# Fitting an antibody to a prophage antirepressor

This site on a prophage antirepressor from Bacillota poses a mixed chemical problem. Small hydrophobic side chains lie among lysines, arginines and stretches of exposed backbone. A binder has to cover the greasy spots while leaving the polar groups beside them with either a partner or access to water.

The target sequence: MIKQIFNEKEIRFIEKDGEYWAVASDVAKALGYSHTPHMARLLDVSEKDVHNVDTLRGKQKAVIISEVGIYEAIWNSRREEAEEFKQWVKQVIKEYAKQRVLKVMKRSEC

The starting antibody Fv: VH: DVQLVESGGGLVQPGGSRKLSCAASGFTSGLDNMHWVRQAPEMGLEWVAYIKGSGGPTYYGDTVKGRFTISRDNPKNTLFLQMTSLRSEDTAMYYCARSSYGNPPIDNEIAYWGQGTSVTVSS VL: NIMLTQSPSSLAVSAGERVTMSCKSTQSLQLSGLDINYLAWYQQKPGQSPKLLIYWASNRDSGVPDRFTGSGSGTDFTLTINSVQPEDLAVYYCHQSDDLWTFGGGTKLEIK

Predicted structure:
């Protein structure tokens, strides 16, 4: 589980099948949705899943959403925070993609 | 030691006004998403109002819409319910309630409840 | 608006017996494509505030005894107490959090 900070809000990311998925409640908070079930209903079944997350009260089931699911939630949000969140997610993905390119380039130099 | 403590209840005449308060303590993330839930004597639970952690949006049950206003003072960890145009059917125990403790992945259930404050609307 | 109907309205059993109570919703509470149902069960003992027992239809809240089991999906849900204890005297409410928040009418459990 990887934690990233957006405007002092913690967004929890889970690695699943080589991709990063975000905890739905963290995304809903960042995007200003009224509550998480409203946001989750907007997403395709392929964009959401169930995962156990460590909490102060022990492990709890959580809805997680894929990268595509995050972008879908952003497109459906009309909050000012949504635009800032979108730019932040783009930057995070760009940095991750940059790291993968550097690894491939190092391997090909051999 | 987490606590939610309601206050401000009492006897009020029909058509009157009353402001309830709920003080939160022991929560590391302050108030978070908050609810008011009420229970008339010998009756079931009725959801009254909701306010998001940031202070909006707000939602109200149909029976109180237009008469009640939920608000919060995040620096003081205090939740309010301003009630106006009170009716006899508003007589109830009013509970302050919080969706979660800390930053859990489950934020849509009502996990913590105060002890309630009683409001009686009677002439 | 989502409405919840609980049955029976009351029942009485002896300690050690198995109890089952029902909650029915006017529309599905299931998150499409996942086994997540936005239904909770609350226990309210005499003179006390409600306490969360079960969230998302089948998950026990922290500290809730194993004898409490939630089940069901879509529109039909059940709370089961496998071996009722004297301290289980309470009213049990179901609750939905799919669209706004709604409580059922409650089921009163008495111990003979």
């Amino acid at each position: 589980m990887i934690k990233q900070i957006f405007n002092e809000k913690e967004i929890r990311f889970i690695e699943k099948d080589g991709e990063y998925w975000a905890v739905a409640s963290d995304v809903a908070k960042a995007l200003g949705y009224s509550h998480t079930p409203h946001m989750a209903r907007l997403l395709d079944v392929s964009e959401k899943d169930v995962h156990n997350v460590d909490t102060l009260r022990g492990k709890q089931k959580a809805v997680i959403i894929s990268e595509v699911g995050i972008y879908e939630a952003i497109w459906n949000s009309r909050r000012e925070e949504a635009e800032e969140f979108k730019q932040w997610v783009k930057q995070v993905i760009k940095e991750y993609a940059k790291q993968r390119v550097l690894k491939v380039m190092k391997r090909s130099e051999c | 030691d987490v606590q939610l403590v309601e206050s401000g209840g009492g006897l009020v005449q029909p058509g009157g006004s009353r402001k309830l308060s709920c003080a939160a303590s022991g929560f590391t993330s302050g108030l978070d998403n908050m609810h008011w839930v009420r229970q008339a004597p010998e009756m079931g639970l009725e959801w009254v109002a909701y306010i998001k952690g940031s202070g909006g949006p707000t939602y109200y049950g149909d029976t109180v819409k237009g008469r009640f206003t939920i608000s919060r003072d995040n620096p003081k960890n205090t939740l309010f319910l301003q009630m106006t145009s009170l009716r006899s059917e508003d007589t109830a125990m009013y509970y302050c309630a919080r969706s979660s403790y800390g930053n859990p992945p489950i934020d849509n259930e009502i996990a913590y409840w105060g002890q309630g404050t009683s409001v009686t609307v009677s002439s | 608006n989502i409405m919840l109907t609980q049955s029976p309205s009351s029942l009485a059993v002896s300690a050690g017996e198995r109890v089952t109570m029902s909650c029915k919703s006017t529309q599905s509470l299931q998150l499409s494509g996942l086994d997540i149902n936005y239904l909770a069960w609350y226990q309210q003992k005499p003179g006390q505030s409600p306490k969360l027992l079960i969230y998302w239809a089948s998950n026990r809240d922290s500290g809730v005894p194993d004898r409490f089991t939630g089940s069901g999906s879509g529109t039909d849900f059940t709370l089961t107490i496998n071996s009722v204890q004297p301290e289980d005297l309470a009213v049990y409410y179901c609750h939905q959090s799919d669209d706004l928040w709604t409580f059922g009418g409650g089921t009163k459990l008495e111990i003979k």

Numbering runs sequentially along each chain and follows no antibody scheme. All structures and binding outcomes here are computational estimates, and none has been measured. Each variant is made from the best design so far, called the baseline, and is compared with it.

Variant 1. Light-chain S97W puts tryptophan in CDR-L3, replacing a serine that only grazes target H35 and P37. The substitution seems to hurt predicted binding and is dropped. The variant cannot be placed reliably on the target, so its contacts are unknown, but the large indole ring may lack room where serine fits.

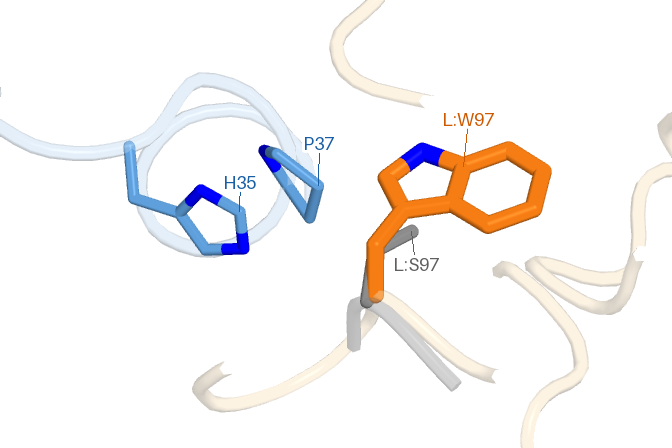
Light-chain S97W near target H35 and P37, with the old side chain in gray, the new one in orange and target residues in blue. Throughout, dashed lines are the polar contacts of just the one model drawn; the text goes by what most predictions agree on, which may be fewer bonds.

Variant 2. Light-chain L34S changes a CDR-L1 leucine that rests against target K48, D49 and V50. This variant is predicted to bind far worse, and the baseline stays. No dependable structure of the complex emerges. A likely explanation is that the small, polar serine cannot cover the valine and the hydrocarbon stem of the lysine as leucine does.

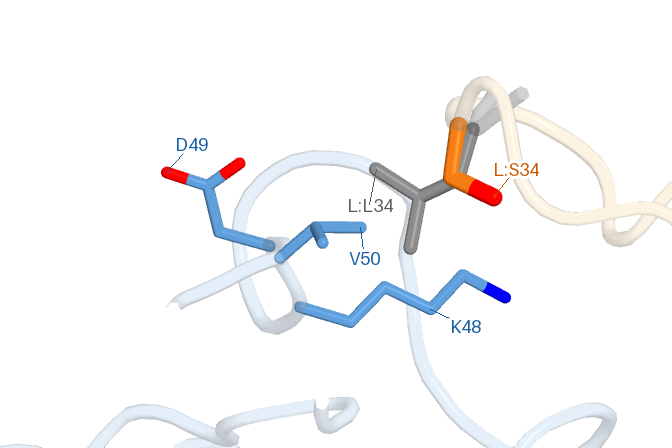
Light-chain L34S beside target K48, D49 and V50.

Variant 3. Heavy-chain K52R alters a CDR-H2 lysine that touches target G32 and hydrogen-bonds to the backbone of Y33. Predicted affinity improves, and this becomes the baseline. The arginine lies against target K29, Y33 and S34 and bonds to the backbones of Y33 and S34. Elsewhere, light-chain D99 gains a salt bridge to target R41. Arginine's broad guanidinium group is well suited to exposed backbone carbonyls, although new contacts alone do not establish the cause of a gain.

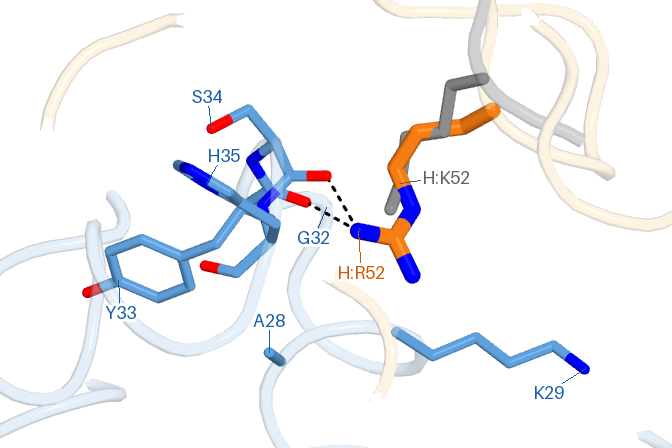
Heavy-chain K52R with target K29, G32, Y33 and S34.

Variant 4. Heavy-chain N103I replaces a CDR-H3 asparagine that hydrogen-bonds to target E10 through its side chain and to R12 through its backbone. As a result, computed affinity falls sharply, so asparagine stays. The model offers no trustworthy arrangement for this complex. Isoleucine's side chain cannot donate a hydrogen bond to the glutamate, and its branching may also disturb the loop's shape.

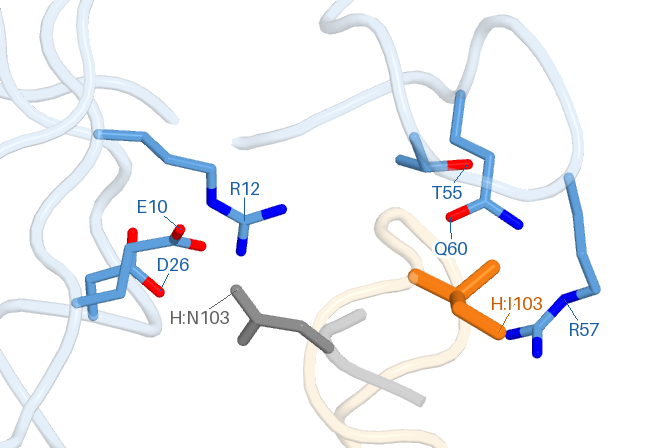
Heavy-chain N103I, laid onto the earlier design's pose, with target E10, R12 and nearby residues.

Variant 5. Heavy-chain R52N shortens the arginine that spans target K29, Y33 and S34 and removes its charge. This seems not to matter for predicted binding, and the baseline keeps arginine. Asparagine retains only the bond to the target's Y33 backbone, which suggests that arginine's additional contacts are dispensable. Lysine makes that bond too, so the contacts do not explain why it fares less well.

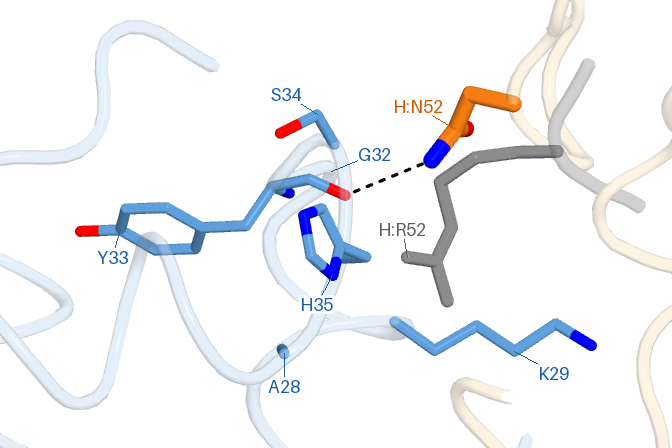
Heavy-chain R52N with target K29, G32, Y33 and S34.

Variant 6. Light-chain L31R brings a positive charge to CDR-L1, where leucine nestles among target A40, K48 and V63. The variant is expected to bind far worse and is set aside. The new arginine sits close to target R41, while light-chain L34 picks up contact with target V63. Repulsion between like charges probably adds to the cost of losing a well-fitted hydrophobic side chain.

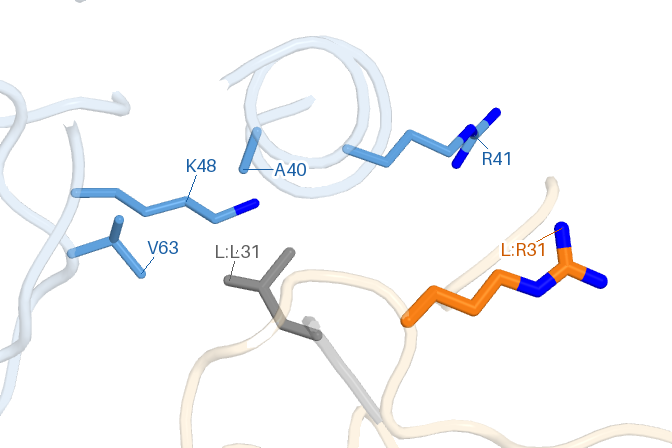
Light-chain L31R among target A40, R41, K48 and V63.

Variant 7. Light-chain L100I swaps a CDR-L3 leucine, in glancing contact with target H35, for its isomer. Predicted affinity shows no real departure from the baseline, which keeps leucine. Isoleucine brushes the histidine just as lightly, so the position of the branch probably matters little here.

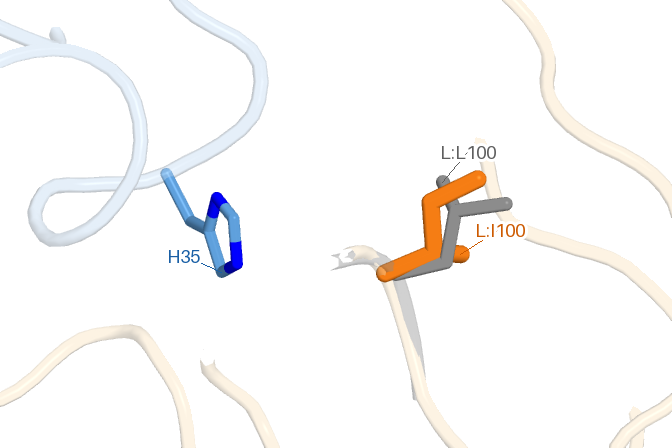
Light-chain L100I near target H35.

Variant 8. Heavy-chain P105D replaces a CDR-H3 proline that fits against target V53, T55, Q60 and A62 and bonds through its backbone to S25. With this substitution, modelled affinity drops steeply, and proline is retained. The aspartate instead contacts target A62 and V63 and bonds to the V63 backbone. Heavy-chain N103 trades its bonds to target E10 and R12 for one to Q60, heavy-chain P104 meets target R12 and V23, and heavy-chain R52 loses its bond to target S34. Such widespread change suggests that the proline ring holds the loop in register.

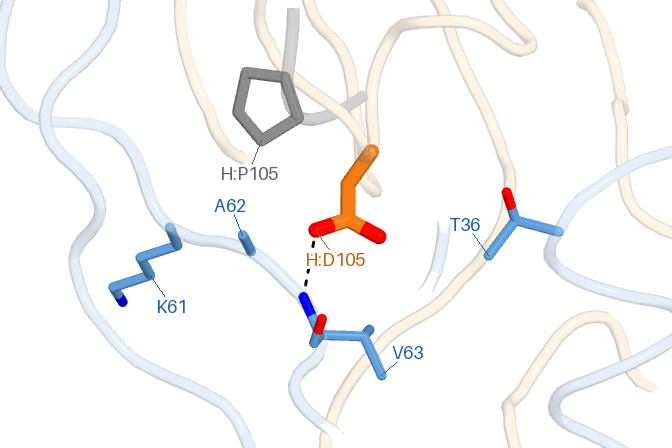
Heavy-chain P105D, with the old binder laid onto the new pose, near target T36, K61, A62 and V63.

Variant 9. Heavy-chain Y101D puts aspartate in place of a CDR-H3 tyrosine that leans on target R57. The substitution seems to help predicted binding and is carried forward. The aspartate has no consistent contact with the target, so direct contacts do not explain the gain. A negative charge may simply be welcome in the neighborhood of that arginine.

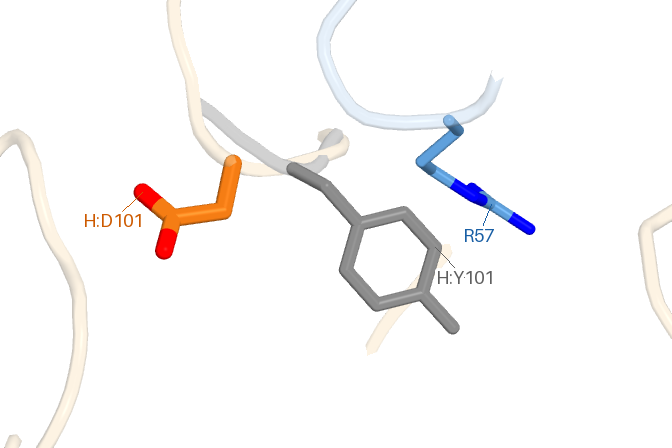
Heavy-chain Y101D near target R57.

Variant 10. Heavy-chain P105Q substitutes glutamine for the proline, which in this baseline touches target T55, Q60 and A62 and keeps its backbone bond to S25. The variant is predicted to bind worse and is not kept. Glutamine touches and hydrogen-bonds to target Q60 alone. Heavy-chain N103 again loses target E10 and R12, and heavy-chain D107 loses its packing against target S25. Since a neutral replacement also disrupts these contacts, the missing ring is a likelier common cause than charge.

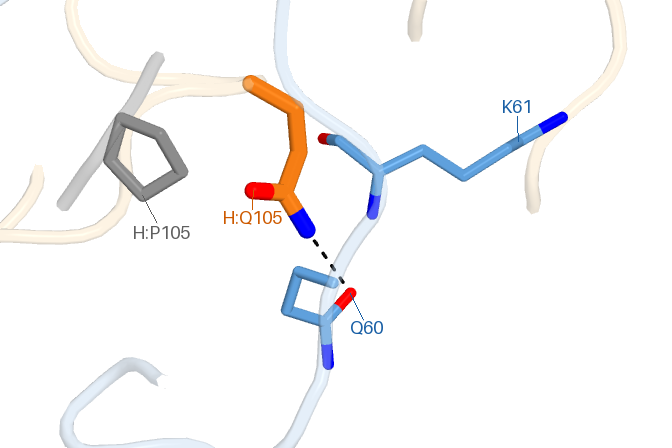
Heavy-chain P105Q, with the old binder laid onto the new pose, near target Q60 and K61.

Variant 11. Heavy-chain S100W enlarges a CDR-H3 serine that scarcely reaches target R57. Computed affinity improves on the baseline, and the substitution is adopted. Tryptophan now lies against that arginine, and heavy-chain I106 gains contact with target Q60. An indole offers arginine a broad, electron-rich surface, so better packing and perhaps cation–π attraction may account for the gain.

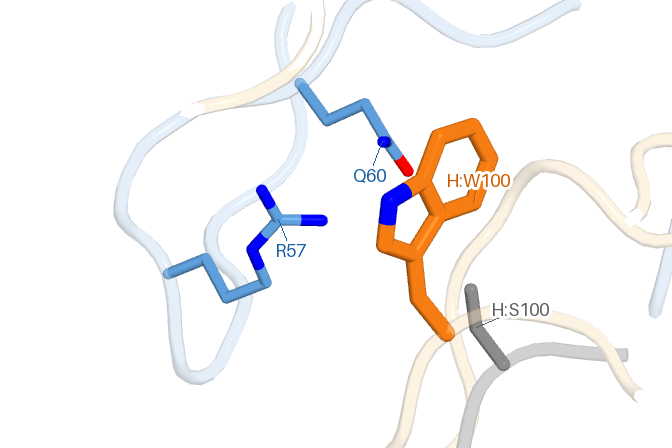
Heavy-chain S100W with target R57 and Q60.

Variant 12. Light-chain L31Y places an aromatic ring where leucine meets target A40, K48 and V63. As a result, predicted affinity decreases greatly, and leucine stays. The prediction settles on no reliable binding geometry. Because uncharged tyrosine and charged arginine both fare badly, this spot probably selects for leucine's compact, nonpolar shape.

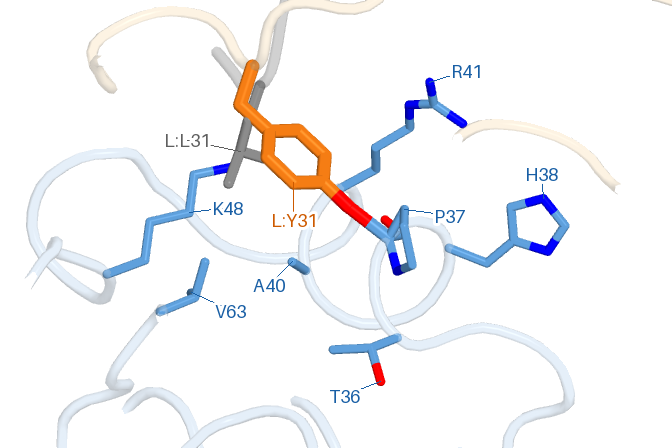
Light-chain L31Y with target A40, R41, K48, V63 and their neighbors.

Variant 13. Light-chain S32N changes a CDR-L1 serine whose backbone hydrogen-bonds to target K48. It appears to make little difference to predicted binding, so serine remains. Asparagine bonds to the same lysine, plausibly an even exchange. At target R41, light-chain D98 gains packing while light-chain D99 loses its salt bridge.

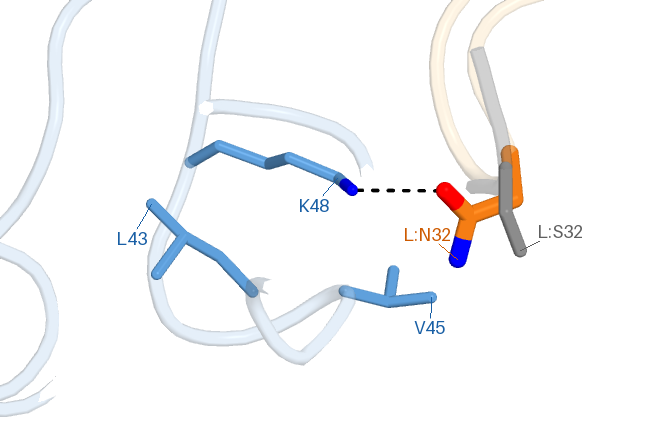
Light-chain S32N near target L43, V45 and K48.

Variant 14. Light-chain L100K introduces a charge at the CDR-L3 leucine that skims target H35. The variant is expected to bind about equally well, and the baseline stands. Lysine also only skims the histidine, consistent with a tolerant position at the rim. Heavy-chain D101 gains contact with target L56, and the salt bridge from light-chain D99 to target R41 again disappears without evident net cost.

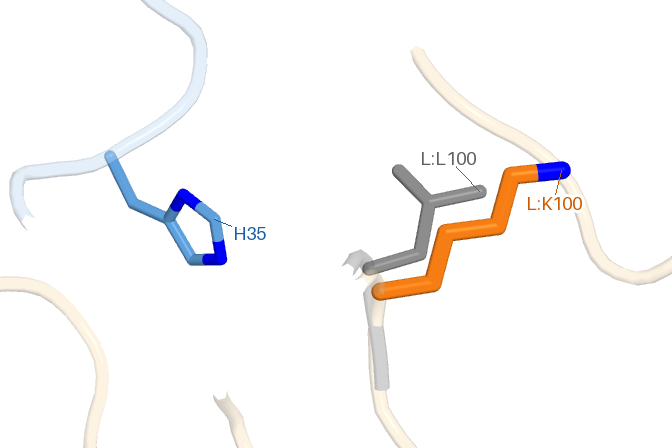
Light-chain L100K near target H35.

The best design overall carries heavy-chain K52R + S100W + Y101D with an unchanged light chain. It is predicted to bind far better than the starting antibody, and its interface is modelled with confidence.

Its sequence: VH: DVQLVESGGGLVQPGGSRKLSCAASGFTSGLDNMHWVRQAPEMGLEWVAYIRGSGGPTYYGDTVKGRFTISRDNPKNTLFLQMTSLRSEDTAMYYCARSWDGNPPIDNEIAYWGQGTSVTVSS VL: NIMLTQSPSSLAVSAGERVTMSCKSTQSLQLSGLDINYLAWYQQKPGQSPKLLIYWASNRDSGVPDRFTGSGSGTDFTLTINSVQPEDLAVYYCHQSDDLWTFGGGTKLEIK

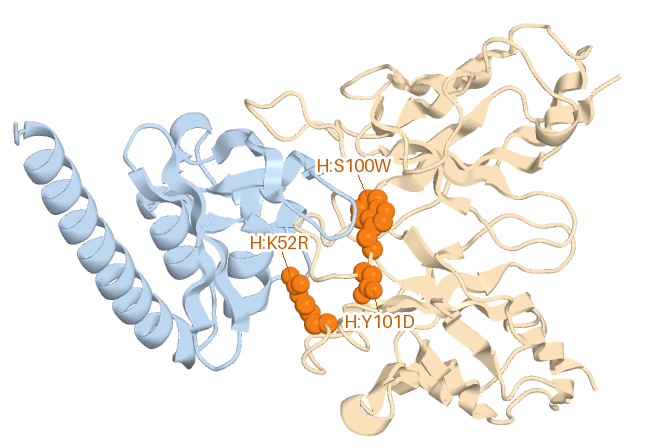
The whole final complex, with the target in pale blue, the binder in pale orange and the side chains that differ from the start as orange spheres.

The predictions favor an interface carried by CDR-H3 and CDR-L1. In the heavy chain, that means a rigid proline at 105 against target V53, T55, Q60 and A62, and an asparagine at 103 bonding to target E10 and R12. In the light chain, it means leucines at 31 and 34, covering the nonpolar surface around target A40, K48, V50 and V63. Heavy-chain D107 at target T36 and light-chain D98 at target R41 add polar contacts, though no variant tests them.

Near target R57, the predictions prefer tryptophan at heavy-chain 100 and aspartate at 101. At heavy-chain 52, arginine or asparagine suits the target's exposed backbone, while light-chain 32 and 100 tolerate the substitutions tried. The models argue against a bulky ring at light-chain 97, a large aromatic or positive side chain at light-chain 31, a small polar one at light-chain 34, and giving up either the hydrogen-bond donor at heavy-chain 103 or the proline at 105.